Mutations in a nanobody designed against a LysR substrate binding domain

The target is the LysR substrate binding domain protein from Gammaproteobacteria.

Target sequence: MAQLDSGKLDCAILAQVKETDPFIVVPLFEEPMKLAIYEGHSWQGRDTIEMNELSGEKLLMLEDGHCLRDQAMGFCFQAGAKEDTHFRATSLETLRNMVAAGSGITLLPDLAVPHESCRDGICYLNCIHPEPKRTVVLVYRPGSPLRGRYEQLAEAIYNLMSSYYSNKAR

Starting nanobody, numbered sequentially rather than by an antibody scheme: QVQLVESGGGLVQPGGSLRLSCVDSRSISGIILSNWYRQAPGKERELVAALLGDDHTMYADSVKGRFTISRDNAKNTVYLQMRDLKPEDTAVYYCNLIDLLLVSISPWGQGTQVTVSS

Predicted starting complex, target first:
Amino acid sequence: MAQLDSGKLDCAILAQVKETDPFIVVPLFEEPMKLAIYEGHSWQGRDTIEMNELSGEKLLMLEDGHCLRDQAMGFCFQAGAKEDTHFRATSLETLRNMVAAGSGITLLPDLAVPHESCRDGICYLNCIHPEPKRTVVLVYRPGSPLRGRYEQLAEAIYNLMSSYYSNKAR
Amino acid sequence: QVQLVESGGGLVQPGGSLRLSCVDSRSISGIILSNWYRQAPGKERELVAALLGDDHTMYADSVKGRFTISRDNAKNTVYLQMRDLKPEDTAVYYCNLIDLLLVSISPWGQGTQVTVSS
Repeated sequence: MAQLDSGKLDCAILAQVKETDPFIVVPLFEEPMKLAIYEGHSWQGRDTIEMNELSGEKLLMLEDGHCLRDQAMGFCFQAGAKEDTHFRATSLETLRNMVAAGSGITLLPDLAVPHESCRDGICYLNCIHPEPKRTVVLVYRPGSPLRGRYEQLAEAIYNLMSSYYSNKAR
Repeated sequence: QVQLVESGGGLVQPGGSLRLSCVDSRSISGIILSNWYRQAPGKERELVAALLGDDHTMYADSVKGRFTISRDNAKNTVYLQMRDLKPEDTAVYYCNLIDLLLVSISPWGQGTQVTVSS
């Protein structure tokens, strides 16, 4: 957002937060967040977990500056959970490795979750009541002469992701 | 600042083949949506091919069966293999890469010209 505000960027793709005013916002897709737990965790074998069951739990997070971190932190705090401040991952791969090693649990977007319910030492649970979701949007400056280009790009992304999620849903 | 470099265009006869390349030095691990667009003179830019990660593709009807999009993650390079080229494929081709997990997009590059004429 700062680079878009300063005029250094003409458009950006973001996970939508309240800070998108005054830009034009075009929705691209929405996806749920899943709870990632290590194999052998006491919740292994469940299909779902209620968000209020996370109350009092500590979750692993990415370092500051990651959009995914900000989203996961929001759901974490709403559920009454806290960040595990002993470990912050520098990348998504590091975060997965920490979960697989039994260092903690975390929230990941569905795009980061494999088709299998467990893979590579990590099991994934659907979160409910509420289902945590993120919305990814394209934003651009009002009055941009490239509006038509951005709207075509947004439509193409929307259609591709709709097709992807239709195929993933069984 | 992100820089995309498209290459591999050129002049080719109908029925010929070209492979376009797109390099983005800033791309890192994540779920990458890779796109190729083209723009013919006097026309709007159109999506030609898209690849989500390594397993979900979409092609414009006009290029299905002739074009193949792929990605080499080790080289941070996206390819568009074009076969059985036709005069209507003449355009400037642009690539675009989006990291859907970290939510970042490359700016448009200069593109690479493909000209199909006898």

All structures and changes in binding are computational predictions, unconfirmed by measurement.

The first mutant combines His56 to Pro in CDR2 with Val103 to Gly and Ile105 to Ala in CDR3. His56 hydrogen bonds to target Ser163 and rests against Tyr164, while Val103 and Ile105 cover target Ala12, Ile13 and Leu14. The mutations render the binder less potent in predicted binding. No reliable complex emerges, plausibly because they remove both a hydrogen bond and hydrophobic bulk. The starting sequence remains the working design.

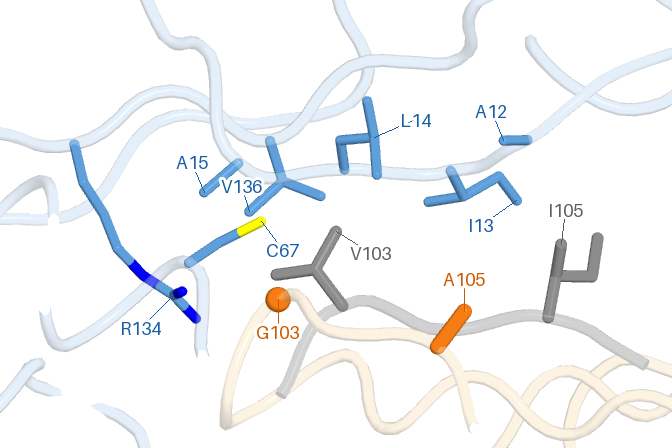
Val103 to Gly and Ile105 to Ala near target Ala12, Ile13 and Leu14, with old side chains gray, new ones orange and target residues blue. In every panel, a dashed line is a polar contact in that particular model; some don't hold up in repeat predictions, and the text doesn't count them.

The binder is next altered by Leu52 to Asn in CDR2, with Leu101 to Ile and Leu102 to Phe in CDR3. Leu52 lies against target Met161 and Tyr164. Leu101 contacts target Leu92 and Ala112 and makes a backbone hydrogen bond to Arg134, while Leu102 grazes His66 and Cys67. The predicted grip loosens, and the mutant is dropped. Its placement is uncertain, but polar asparagine may suit the hydrophobic contact at 52 poorly.

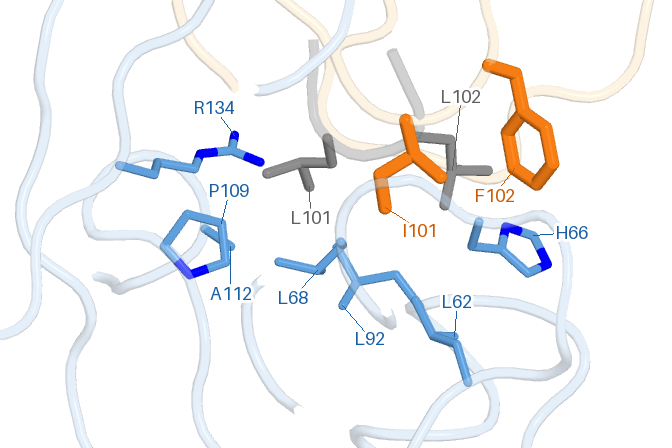
Leu101 to Ile and Leu102 to Phe near target His66, Leu92 and Arg134.

Another mutant pairs Leu33 to Arg in CDR1 with Val103 to Ile. Leu33 sits on target helix residues Ile157 and Leu160, and Val103 on the strand at Ile13 and Leu14. With these mutations, predicted binding goes down, and neither is kept. The model settles on no clear arrangement. Burying a charge against aliphatic residues is the likelier cost, though the two are not tested separately.

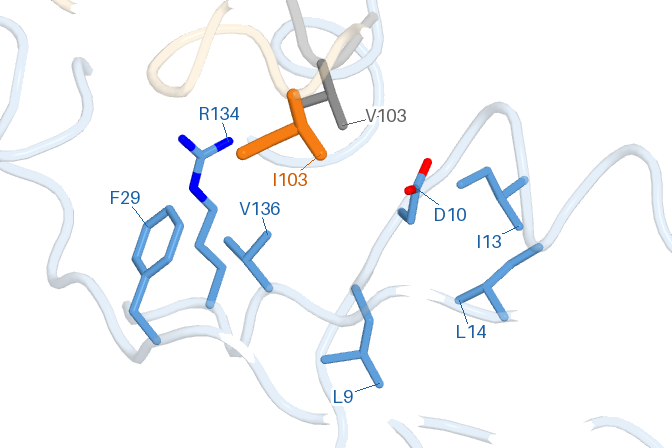
Val103 to Ile near target Ile13, Leu14 and Val136.

Leu101 to Phe, Val103 to Leu and Ile105 to Leu come next, at CDR3 positions that contact target Leu92, Ala112, Arg134 and the stretch from Ala12 to Leu14. Together they yield a tighter predicted binder, which becomes the working design. Phe101 gives up the Arg134 hydrogen bond and the Ala112 contact but lies among target Leu62, Leu68, Leu92, Leu108 and Pro109. Leu103 extends its reach to Ala15, Arg134 and Val136, and Leu105 bridges Ile13 and Leu153. Binder His56 also gains a hydrogen bond to the backbone of target Tyr164. Fuller hydrophobic packing probably explains the shared gain.

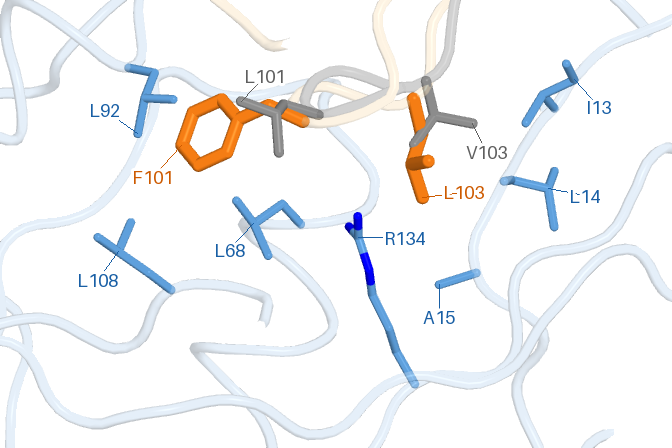
Leu101 to Phe and Val103 to Leu near target Ile13, Ala15, Leu92 and Leu108.

Leu33 to Ile is then combined with His56 to Phe. Leu33 contacts target Ile157 and Leu160, while His56 lies along Leu160, Ser163 and Tyr164, hydrogen bonding to the latter two. The pair renders the binder more potent in the prediction, and both mutations are carried forward. Ile33 now meets Leu160 and Met161. Phe56 loses the hydrogen bonds but keeps the packing and adds Asn167, suggesting that coverage of this helix can stand in for polar contacts. Either mutation could account for the gain.

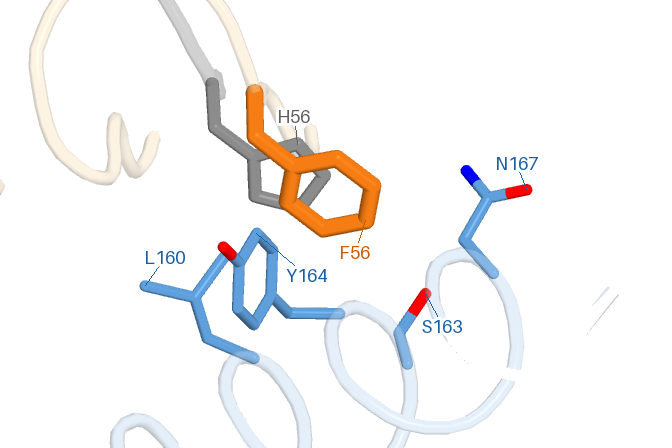
His56 to Phe beside target Leu160, Ser163, Tyr164 and Asn167.

The working design is altered by Leu52 to Phe, Leu100 to Tyr and Leu105 to Arg. Leu52 contacts target Met161 and Tyr164, and Leu105 contacts Ile13 and Leu153. Leu100, in CDR3, nestles against target Phe29, Leu111 and Met161, with a backbone hydrogen bond to Arg134. The modelled grip loosens sharply, and the mutant is discarded. No dependable structure results. The rings may crowd spaces suited to leucine, and arginine brings charge to a hydrophobic patch.

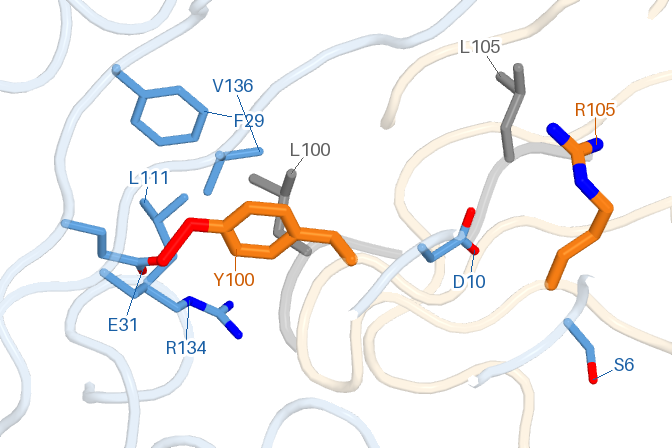
Leu100 to Tyr and Leu105 to Arg near target Asp10, Phe29 and Leu111.

Met58 to Lys changes a CDR2 residue that leans on target Leu160. With this mutation, predicted binding stays about where it was, and methionine is retained. Lys58 keeps the Leu160 contact, presumably through its aliphatic stem, and adds a hydrogen bond to Ser163 that brings no evident benefit.

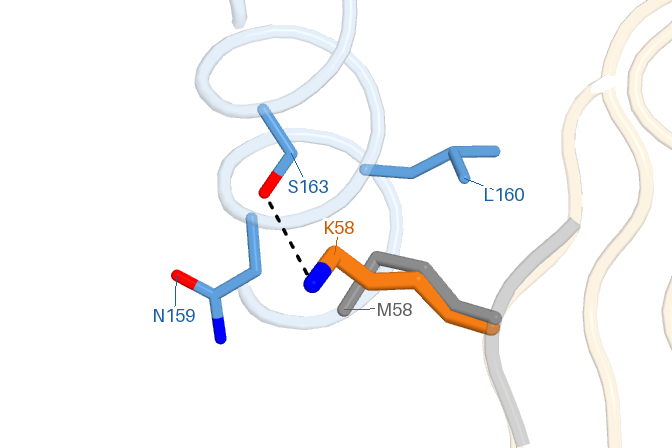
Met58 to Lys near target Asn159, Leu160 and Ser163.

Leu102 to Pro replaces a CDR3 side chain that rests on His66 in a target loop. It yields a tighter computed binder and joins the working design. Pro102 contacts target Asp64, and neighboring Phe101 picks up Gly65 and His66 while leaving Leu68. Binder Ile31 loses target Ala112, and binder Leu100 loses Met161. Since contacts are both gained and lost, the benefit may come from proline's constrained backbone holding CDR3 in a favorable shape.

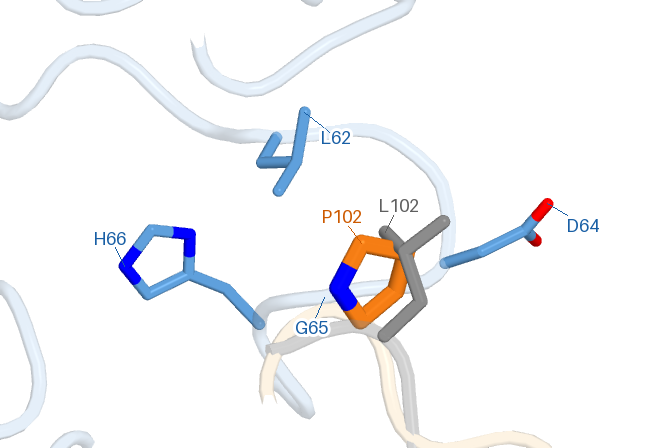
Leu102 to Pro beside target Leu62, Asp64, Gly65 and His66.

Leu51 to Trp in CDR2 is paired with Phe101 to Thr. Leu51 only brushes target Leu160, whereas Phe101 occupies a pocket formed by Leu62, Gly65, His66, Leu92, Leu108 and Pro109. The mutations render the binder far less potent in the prediction and are not adopted. The complex is poorly defined. Threonine is probably too small and polar for the pocket, and tryptophan may add its own strain.

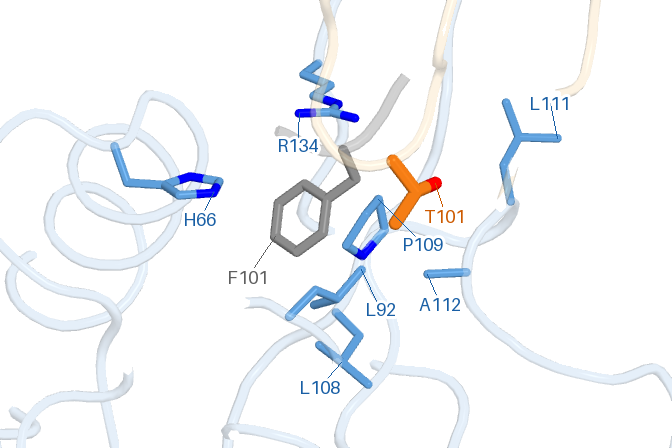
Phe101 to Thr near target His66, Leu92, Leu108 and Pro109.

The binder is next altered in CDR3 by Asn96 to Thr, Phe101 to Tyr and Leu103 to Tyr. Asn96 skims target Leu153, Phe101 fills its pocket, and Leu103 covers Ile13, Leu14, Ala15 and Val136. Its predicted grip is loosened, so the working design stands. Thr96 and binder Trp108 now contact target Leu153, and both tyrosines hydrogen bond to target Glu31. However, Tyr101 leaves Leu62, Gly65, His66 and Leu108, and binder Leu100 loses its backbone bond to target Arg134. The hydroxyls may pull the loop out of its better seating.

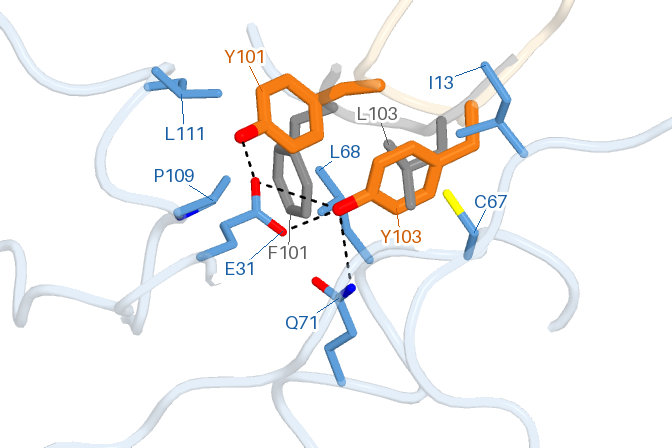
Phe101 to Tyr and Leu103 to Tyr near target Ile13, Glu31 and Leu68.

Met58 to Lys is tried again, now that Met58 touches target Asn159 as well as Leu160. Predicted binding essentially stays put, and Met58 remains. Lys58 contacts only Leu160, while binder Ile31 regains target Ala112. Either long, flexible side chain appears adequate here.

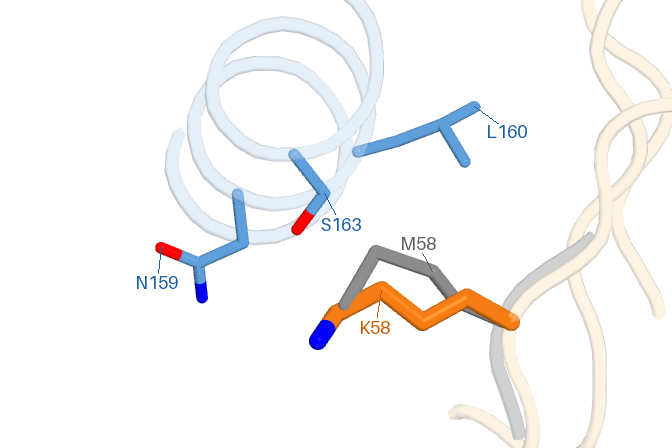
Met58 to Lys beside target Asn159, Leu160 and Ser163.

Ile33 to Phe changes the CDR1 residue lying against target Leu160 and Met161. It yields a much looser predicted binder and is rejected. The nanobody finds no convincing position on the target. Phenylalanine is also hydrophobic, so the likely problem is a ring too bulky for the space against the helix.

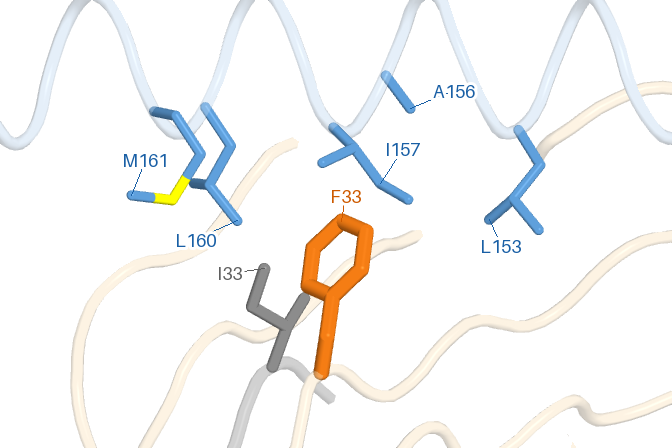
Ile33 to Phe near target Ile157, Leu160 and Met161.

Phe101 to Trp and Leu103 to Val change the residues in the target's Leu92 pocket and on its Ile13 strand, respectively. They render the binder far less potent in the model, and neither is kept. Trp101 contacts only His66, Leu68 and Leu92, and Val103 only Ile13. Binder Ile98 gains target Leu153, but Leu100 loses its Arg134 hydrogen bond, Leu105 loses Ile13, and Ile33 loses Met161. An oversized ring may be lifting CDR3 away while valine covers less of the strand.

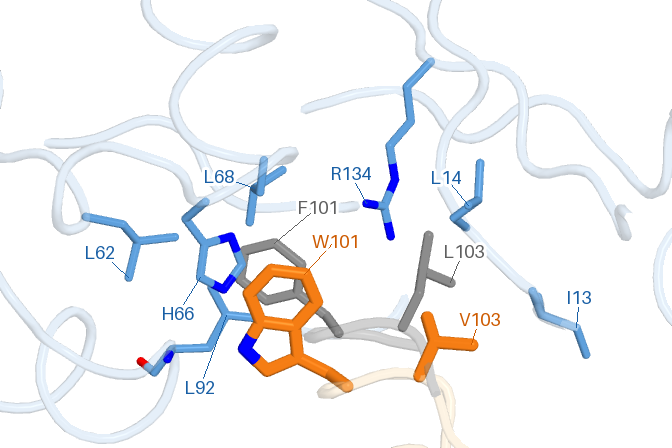
Phe101 to Trp and Leu103 to Val near target Ile13, His66, Leu68 and Leu92.

The binder is then altered by Leu51 to Tyr and Leu100 to Ile. Leu51 has marginal contact with target Leu160, and Leu100 meets Phe29 and Leu111 while its backbone bonds to Arg134. The expected grip is greatly loosened, and the mutant is set aside. Its binding mode is unresolved. Branching next to the backbone at 100 could disturb the hydrogen bond, or a ring at 51 could distort CDR2.

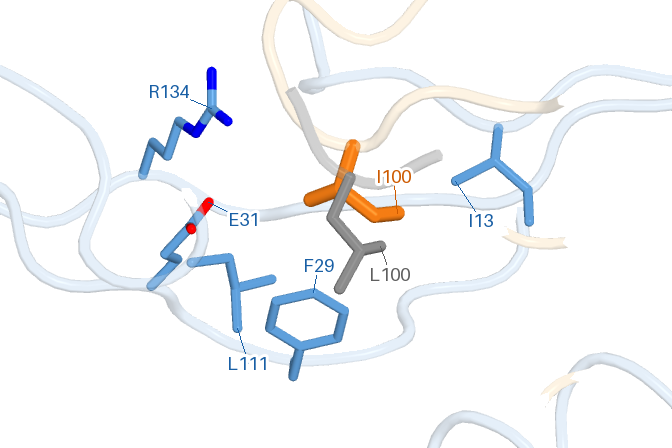
Leu100 to Ile near target Phe29, Leu111 and Arg134.

Phe101 to Ala acts alone on the residue enclosed by target Leu62, Gly65, His66, Leu92, Leu108 and Pro109. With this mutation, predicted binding goes down steeply, so phenylalanine stays. Ala101 makes no lasting contact, and binder Trp108 loses target Arg149. A methyl group leaves the pocket largely empty, which points to the ring as an anchor.

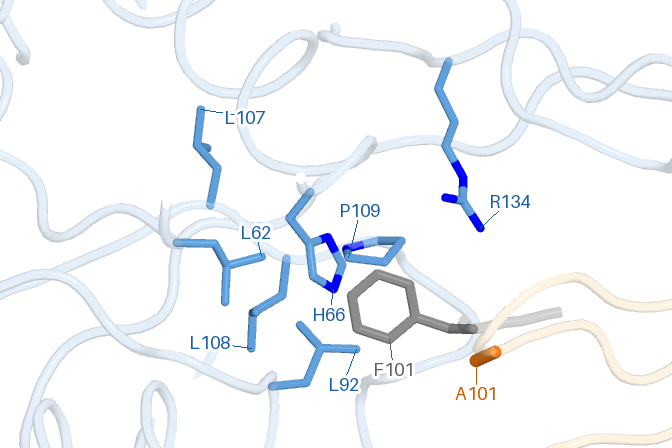
Phe101 to Ala near target Leu62, Leu92, Leu108 and Pro109.

Gly30 to Ser in CDR1, Phe56 to Leu and Ile98 to Leu in CDR3 are made together. Gly30 lightly touches target Leu92, Phe56 spans Leu160, Ser163, Tyr164 and Asn167, and Ile98 bridges Ile13 and Ile157. The set yields a far looser modelled binder and is discarded. Without a trustworthy structure the cause is unclear, though lost aromatic coverage or altered loop shape could contribute.

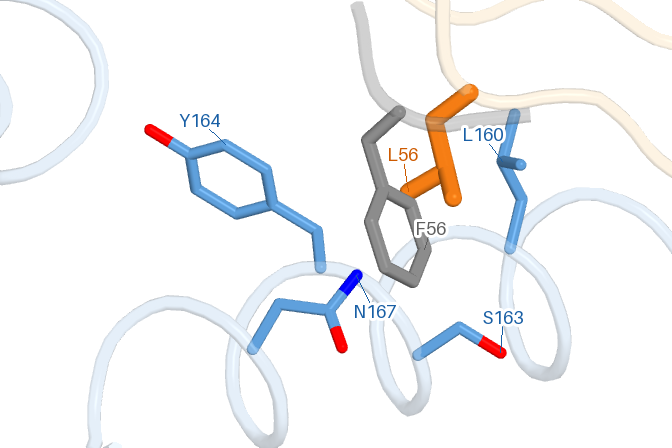
Phe56 to Leu beside target Leu160, Ser163, Tyr164 and Asn167.

Another mutant carries Ile33 to Phe, Asn96 to Trp and Phe101 to His. Ile33 contacts target Leu160 and Met161, Asn96 grazes Leu153, and Phe101 sits in the Leu92 pocket. These render the binder much less potent in the prediction, and the working design is unchanged. No clear complex forms in the model. Phe33 alone already causes a large predicted loss, so little can be inferred about the other two.

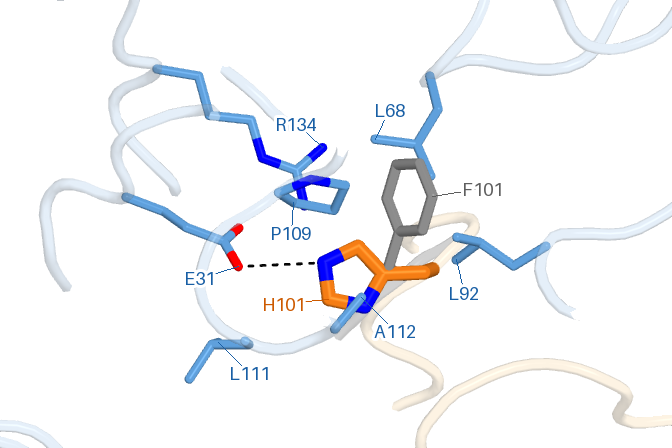
Phe101 to His near target Leu92, Pro109 and Leu111.

The binder is altered by Leu103 to Val alone, restoring the starting residue where leucine covers target Ile13, Leu14, Ala15 and Val136. Its predicted grip loosens, and leucine is kept. Val103 holds Ile13 and Leu14 but apparently falls short of the others. This supports a role for Leu103 in the earlier gain, and suggests that Trp101 added to the larger loss when paired with Val103.

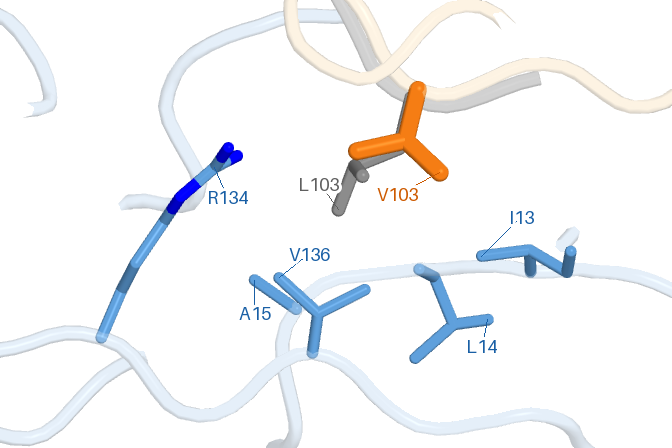
Leu103 to Val near target Ile13, Leu14, Ala15 and Val136.

The best design carries Leu33 to Ile, His56 to Phe, Leu101 to Phe, Leu102 to Pro, Val103 to Leu and Ile105 to Leu. It is predicted to bind far better than the starting nanobody, with moderate confidence in the modelled interface.

Final sequence: QVQLVESGGGLVQPGGSLRLSCVDSRSISGIIISNWYRQAPGKERELVAALLGDDFTMYADSVKGRFTISRDNAKNTVYLQMRDLKPEDTAVYYCNLIDLFPLSLSPWGQGTQVTVSS

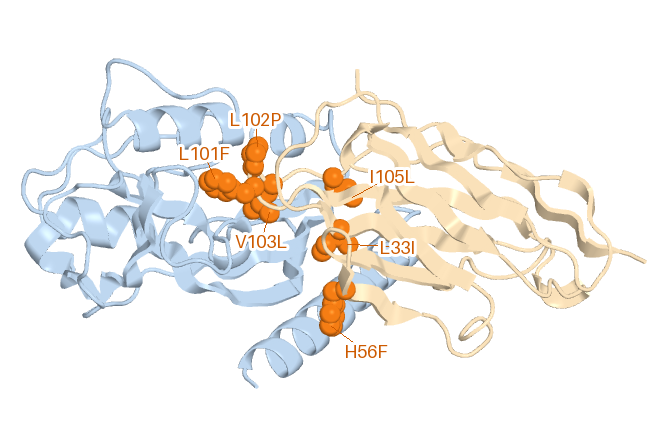
The final complex, with the target pale blue, the binder pale orange and side chains that differ from the start as orange spheres.

The predictions favor a largely hydrophobic binder with closely matched side chain sizes. In CDR3, they favor phenylalanine at 101 for the pocket around target Leu62, Leu92, Leu108 and Pro109, proline at 102, and leucine at 103 to reach from target Ile13 to Val136. Binder Ile98, Leu100 and Leu105 complete this surface, with the Leu100 backbone bonded to target Arg134. Along the target helix from Leu160 to Asn167, the favored combination is a compact aliphatic residue at binder position 33, leucine at 52 and phenylalanine at 56, while 58 accepts methionine or lysine.

The clearest things to avoid, by prediction, are phenylalanine at 33, alanine at 101 and valine at 103. Arginine at 33 or 105, rings at 51, and other replacements for Phe101 also appear unfavorable, though they occur only alongside other mutations. New side chain hydrogen bonds do not make up for lost hydrophobic packing in these models.